Mutants of a minibinder against an LprI-like domain

The target was the lysozyme inhibitor LprI-like N-terminal domain-containing protein from Yersiniaceae.

Target sequence: MKKLMAVVLICAPFLSNADQSTNATIENLLAQDPSACQGITLDNNYPGLLDCITKLSRNSEKKLADRLIEIRRELTILGDAEYAAAFETAQKSWEIYKANSCAYITTGMDRQGSAYQFQFNFCNASENNRRLDTLKEEPSTS

Starting binder: SLERFAKLLRQQLAFTKAVLGKEPGVELTFEVEADDEKGTITLKVSTENEKAKKILEEPHSSVVKSIKR

Predicted structure:
Amino acid sequence: MKKLMAVVLICAPFLSNADQSTNATIENLLAQDPSACQGITLDNNYPGLLDCITKLSRNSEKKLADRLIEIRRELTILGDAEYAAAFETAQKSWEIYKANSCAYITTGMDRQGSAYQFQFNFCNASENNRRLDTLKEEPSTS
Amino acid sequence: SLERFAKLLRQQLAFTKAVLGKEPGVELTFEVEADDEKGTITLKVSTENEKAKKILEEPHSSVVKSIKR
Repeated sequence: MKKLMAVVLICAPFLSNADQSTNATIENLLAQDPSACQGITLDNNYPGLLDCITKLSRNSEKKLADRLIEIRRELTILGDAEYAAAFETAQKSWEIYKANSCAYITTGMDRQGSAYQFQFNFCNASENNRRLDTLKEEPSTS
Repeated sequence: SLERFAKLLRQQLAFTKAVLGKEPGVELTFEVEADDEKGTITLKVSTENEKAKKILEEPHSSVVKSIKR
């Protein structure tokens, strides 16, 4: 074993799971609507970024709404009213969770400020995409 | 604790970097530190593009100004 391996460990990319998770979230959001952030330059970066995250948030809302329509159609076909009602209860609870979670994350920010607008839209888009992933195989038919 | 707002600023800067990543031509590195004793959040942008450094370092004060308290 060489002394060089100990030095490499010190210089290794820092363990920043939040940074990696954050970057993965950002990449996923941008991939979902590739046109949302087009045309943003260094000179207009802040107004352009606010517009972009708002579009990404709005698109994520539409995708979730469309997925829920699909799930509800399948639950109607299954004909199990108790199962369908349980889904609606779960979905309502998640909606309350998202609203409260994004309010929690932005606590102490001026609601009229652009930083608040960015963070709230980023939180909503991130939660919507996570919910879409969770709903990918729903409803269970087995 | 100001560390919470520093983390939010790091997230916003990561988004900025991902969106602008092709334009500067040089790697952008952001260093954000919160100091609860001084009540400050410090942003340092490391890049060879001096225009980018000036433009990007100004927004950190808007995060601080957005705090209600």

All structures and binding effects here were computed, not measured.

Mutant 1. The binder was modified through Ala14→Val and Ala18→Gly, and its predicted affinity fell. Both alanines, in the first helix, had grazed the target, one at Thr22, Asn23 and Ile26, the other at Ile26 and Leu30. The mutant could not be placed reliably. Valine and glycine suit helices less well than alanine, so either may have unsettled this one. The starting binder remained the reference.

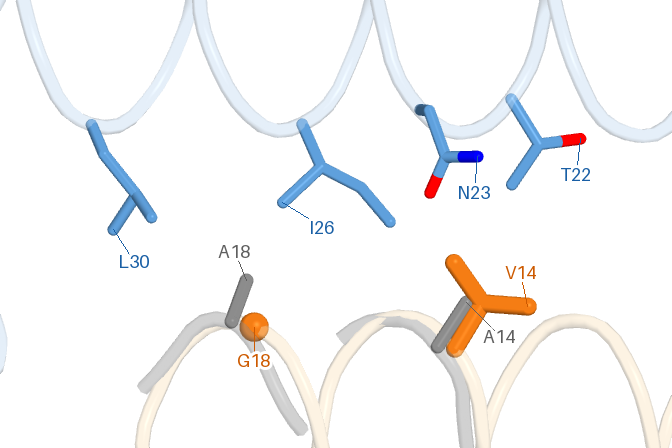
Ala14→Val and Ala18→Gly by target Thr22, Asn23, Ile26 and Leu30, with old side chains gray, new ones orange and target residues blue. Only one of the repeated predictions is pictured each time, with dashes for its possible hydrogen bonds; the text follows the consensus of the predictions, so the two can differ.

Mutant 2. Predicted affinity after Arg4→Lys and Ala18→Gly stood far below that of the reference. Arg4, early in the first helix, had hydrogen-bonded to the backbone of target Ile105 and Thr107, which lysine's single amino group might bridge less easily. Again no dependable pose emerged. The shared Gly18 was a suspect, but neither edit was isolated.

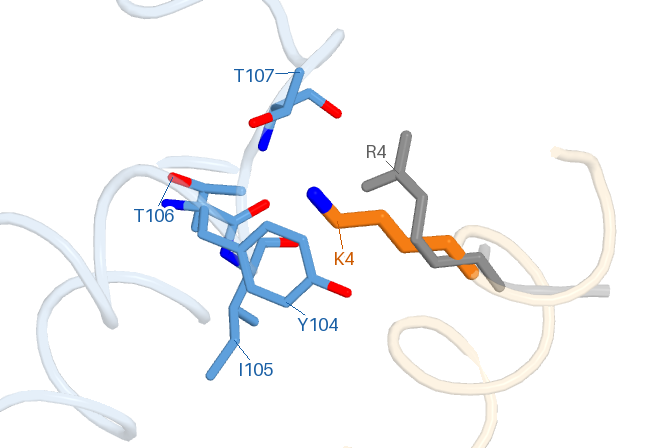
Arg4→Lys, laid onto the reference pose, near target Ile105 and Thr107.

Mutant 3. The Pro24→Asn variant was expected to bind more tightly than the reference. Proline, at the end of the first helix, had made no lasting contact and could donate no hydrogen bond. Asparagine bonded to the backbone of target Ile40, while binder Glu23 gained contacts with target Cys37, Gln38 and Gly39. Fastening this loop apparently outweighed losing the bond from binder Gln11 to target Gln119 and the packing of binder Phe15 against target Leu30. This mutant became the reference.

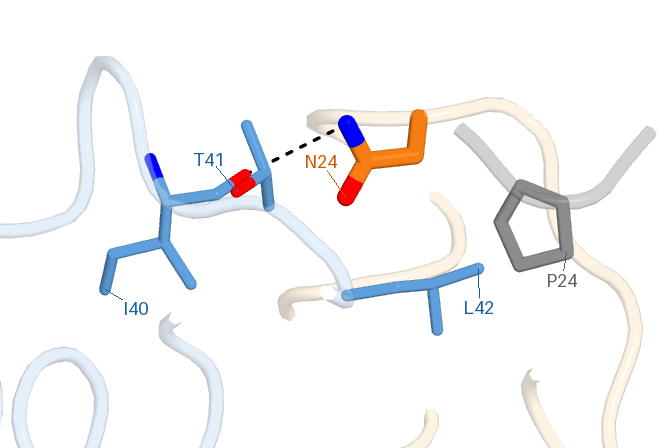
Pro24→Asn by target Ile40, Thr41 and Leu42, with the old binder laid onto the new pose.

Mutant 4. Gln11→Glu was introduced into the first helix, and predicted affinity dropped sharply. Glutamine had rested against target Thr22. The edit kept nearly the same shape while adding a negative charge, but the modelled pose was too uncertain to explain the loss. The reference was unchanged.

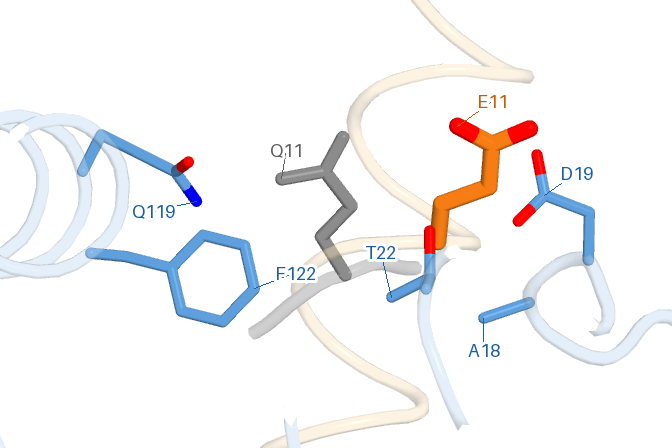
Gln11→Glu, laid onto the reference pose, near target Thr22, Gln119 and Phe122.

Mutant 5. Computed affinity after Gln11→Glu and Pro59→Val stood far above that of the reference. Glu11 kept the contact with target Thr22, added Phe122 and hydrogen-bonded to Gln119. In the second helix, Val59 packed against target Tyr46, where proline had lacked a steady partner. Binder Gln12 also gained bonds to target Ala115 and Gln119, although some contacts elsewhere lapsed. Since Glu11 alone had fared badly, valine made the difference between these two mutants, perhaps by regularizing the helix and covering the tyrosine ring. Whether Glu11 then helped was untested. Both edits joined Asn24 in the new reference.

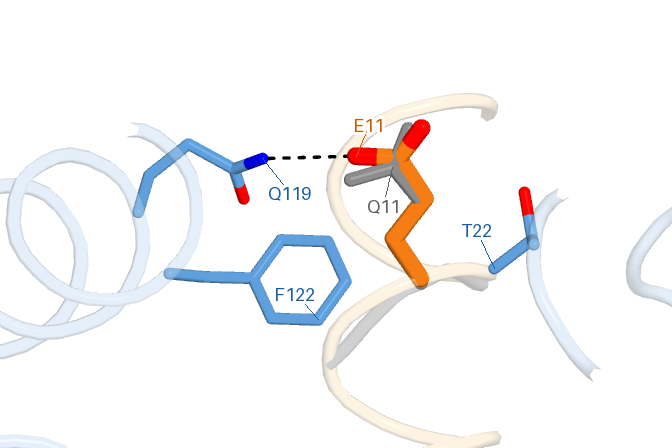
Gln11→Glu with target Thr22, Gln119 and Phe122.

Mutant 6. The variant with Glu58→Arg and Lys68→Tyr was expected to bind much more weakly than the reference. Glu58, in the second helix, had leaned on target Tyr46, whereas arginine found no regular partner. Lys68, in the binder's tail, had lain along target Gly108, Met109 and Asp110, with a backbone-to-backbone bond to Gly108; tyrosine only brushed that loop. The pose moved, and several contacts with target Leu42 disappeared. Either edit could have been responsible, and neither was kept.

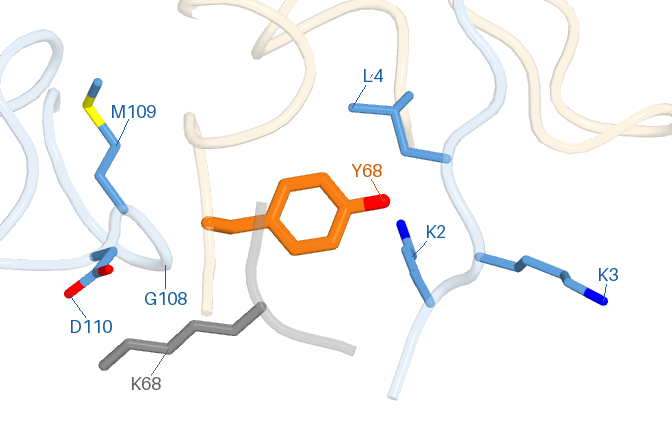
Lys68→Tyr by target Gly108, Met109 and Asp110, with the old binder laid onto the new pose.

Mutant 7. The binder received Glu31→Pro and Ala52→Ser, and its modelled affinity fell steeply. Position 31, in the first strand, had no steady target contact with either residue. Ala52, in the second helix, had skimmed target Leu42, and the more polar serine did not. Farther away, binder Phe5 lost target Gly108 and Met109. Proline may have distorted the strand, though serine's share was unknown. Both were discarded.

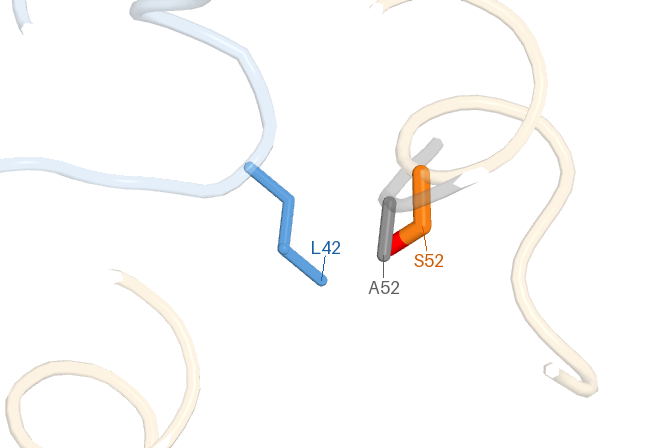
Ala52→Ser beside target Leu42.

Mutant 8. Predicted affinity after Leu20→Phe lay far below that of the reference. Leucine, in the first helix, had packed against target Leu42. Phenylalanine reached Ile40, Thr41 and Asn45 as well, but binder Asn24 and Val26 lost their hold on target Leu42. The ring touched more of the loop, yet seemingly disturbed the fit of its neighbours. Leucine stayed.

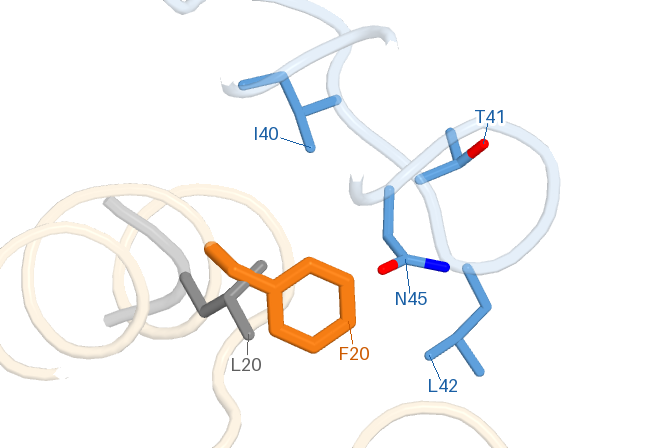
Leu20→Phe among target Ile40, Thr41, Leu42 and Asn45.

Mutant 9. The Lys51→Glu variant was expected to bind about as tightly as the reference. Lysine, in the second helix, had packed against target Leu42 and formed a salt bridge with Asp43. Glutamate preserved the packing but put like charges close together. The salt bridge therefore seemed to count for little, perhaps because water screened it. Lysine was retained.

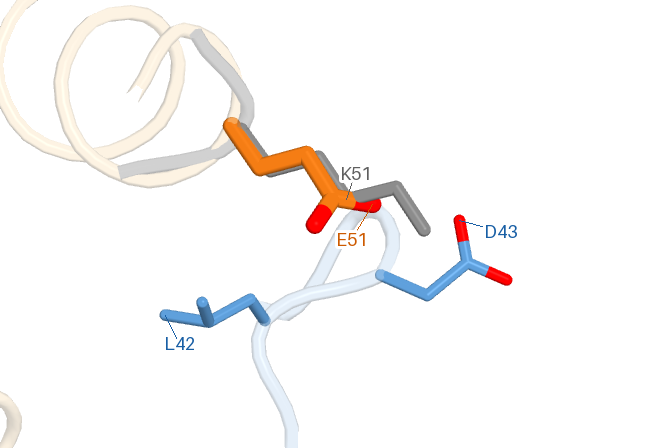
Lys51→Glu beside target Leu42 and Asp43.

Mutant 10. Ile67→Met was made in the binder's tail, and predicted affinity held steady. Both hydrophobic residues merely grazed target Gly108. Binder Lys68 lost its backbone bond to that glycine and binder Arg4 gained packing against target Thr107, among other shifts that apparently balanced out. The edit was not carried forward.

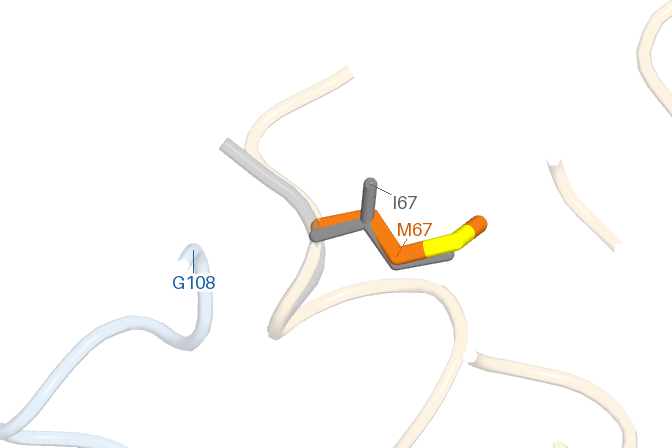
Ile67→Met next to target Gly108.

Mutant 11. Computed affinity after Ala14→Phe stood level with that of the reference. Alanine had lightly touched target Asn23 and Ile26, while the ring packed against Leu15, Asp19, Thr22 and Asn23. There was evidently room for bulk, but this mostly polar patch may have offered an aromatic group little reward. Alanine stayed.

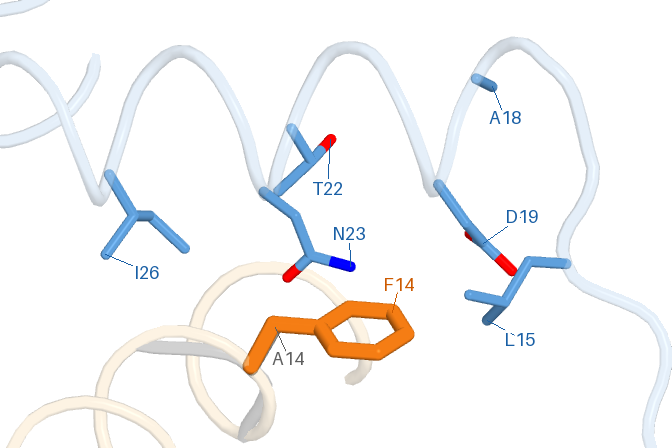
Ala14→Phe by target Leu15, Asp19, Thr22, Asn23 and Ile26.

Mutant 12. The Glu23→Trp variant was predicted to bind about as well as the reference. Glutamate, late in the first helix, had packed against target Cys37 and Gln38 and bonded to the Gly39 backbone. Tryptophan kept the packing and added Ile40, perhaps making up for losing that bond and the contact between binder Val19 and target Leu49. It was not adopted.

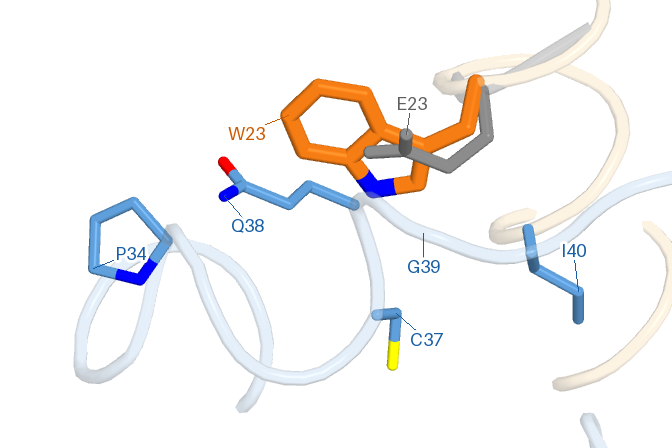
Glu23→Trp against target Cys37, Gln38, Gly39 and Ile40.

Mutant 13. The binder's first strand was altered through Glu31→Asp, and modelled affinity was essentially unchanged. Neither acid engaged the target consistently, so shortening the side chain plausibly left the interface alone. The reference stood.

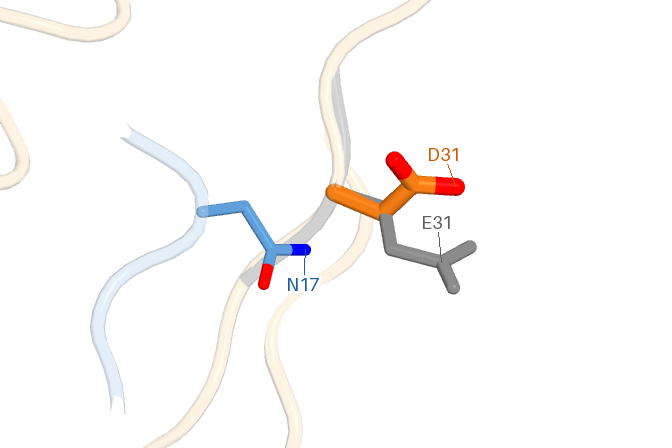
Glu31→Asp with target Asn17.

Mutant 14. Predicted affinity after Glu23→Lys stood below that of the reference. Lysine bonded to the backbone of target Gln38 and Ile40 and packed against Ile40, but gave up glutamate's packing on Cys37 and Gln38 and its bond to Gly39. Binder Asn24 also lost its bond to target Ile40, suggesting that lysine competed for that backbone. Tryptophan had spared both this bond and the packing. Glutamate was kept.

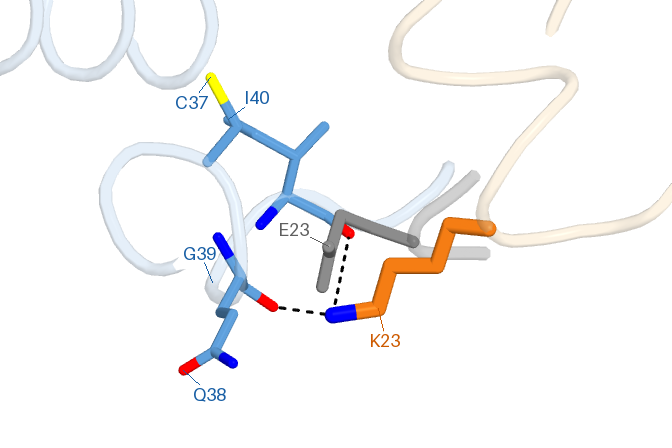
Glu23→Lys along target Cys37, Gln38, Gly39 and Ile40.

Mutant 15. The Lys68→Arg variant was expected to bind about as tightly as the reference. Arginine reproduced both the backbone bond to target Gly108 and the packing along Gly108, Met109 and Asp110. Either long, flexible, positive side chain seemed to suit this loop, and lysine remained.

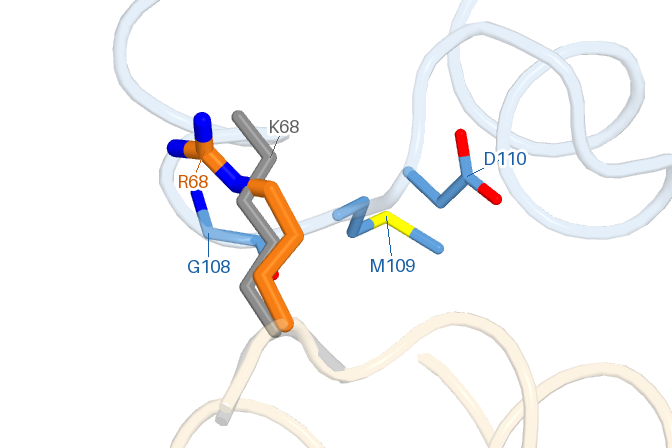
Lys68→Arg along target Gly108, Met109 and Asp110.

Mutant 16. Leu8→Asn and Val59→Trp were introduced together, and predicted affinity declined. In the first helix, leucine had packed against target Met109 and Gln119, but polar asparagine held only Gln119. Trp59 kept target Tyr46 and added Phe118, while binder Val63 lost target Ala115. Reduced hydrophobic cover or crowding by tryptophan could each have explained the result. Neither edit was retained.

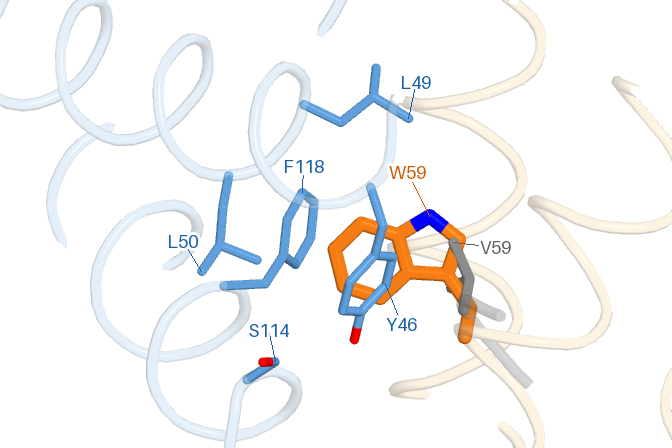
Val59→Trp near target Tyr46 and Phe118.

Mutant 17. Computed affinity after Leu20→Ile and Glu31→Tyr stood far below that of the reference. Isoleucine left target Leu42 for Ile40, Asn45 and Leu49, while Tyr31, like glutamate, made no persistent contact. As with Phe20, binder Asn24 and Val26 came off target Leu42, and binder Glu23 also lost target Cys37. This recurrence pointed to side-chain shape at position 20, although an effect of Tyr31 could not be excluded. Both edits were dropped.

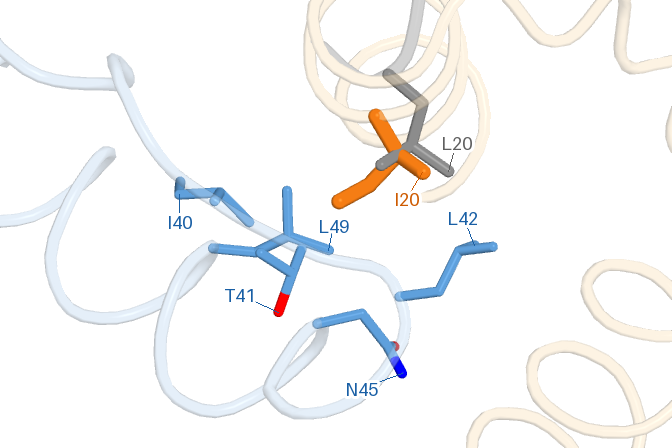
Leu20→Ile among target Ile40, Thr41, Leu42, Asn45 and Leu49.

The best design was mutant 5, carrying Gln11→Glu, Pro24→Asn and Pro59→Val. It was predicted to bind far better than the starting binder, with a confidently modelled interface.

Final binder: SLERFAKLLREQLAFTKAVLGKENGVELTFEVEADDEKGTITLKVSTENEKAKKILEEVHSSVVKSIKR

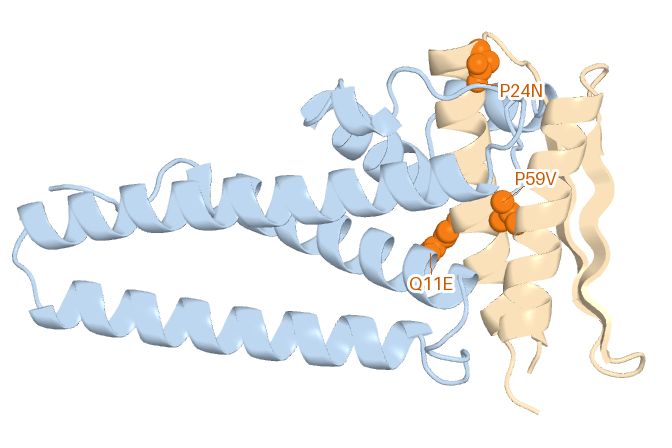
The whole final complex, with the target pale blue, the binder pale orange and side chains that differ from the start as orange spheres.

The predictions favored a first helix with a hydrophobic face. Binder Phe15 sat against target Ile26, Cys52, Ile53, Leu56 and Phe118, and binder Val19 against target Leu30, Cys37 and Leu49, though neither was varied. Binder Phe5 and Leu8 covered target Met109. Polar groups served alongside them, with binder Glu11 and Gln12 bonding to target Gln119; Glu11 was favored only in company with Val59.

At the target loop around Leu42, the models preferred leucine at binder position 20 and a hydrogen-bonding asparagine at 24, with glutamate or tryptophan at 23. They favored valine over proline at binder position 59, against target Tyr46. Along the target's Thr107–Asp110 loop, they supported keeping binder Arg4 and a long basic residue at 68. The edits tried singly at binder positions 14, 31, 51 and 67 made little predicted difference.

The predictions argued against Phe20 and Lys23, both of which made new contacts while their neighbours lost old ones. Gly18, Ile20, Pro31, Tyr68, Asn8 and Trp59 also warranted caution, though like their partner edits they were seen only in pairs.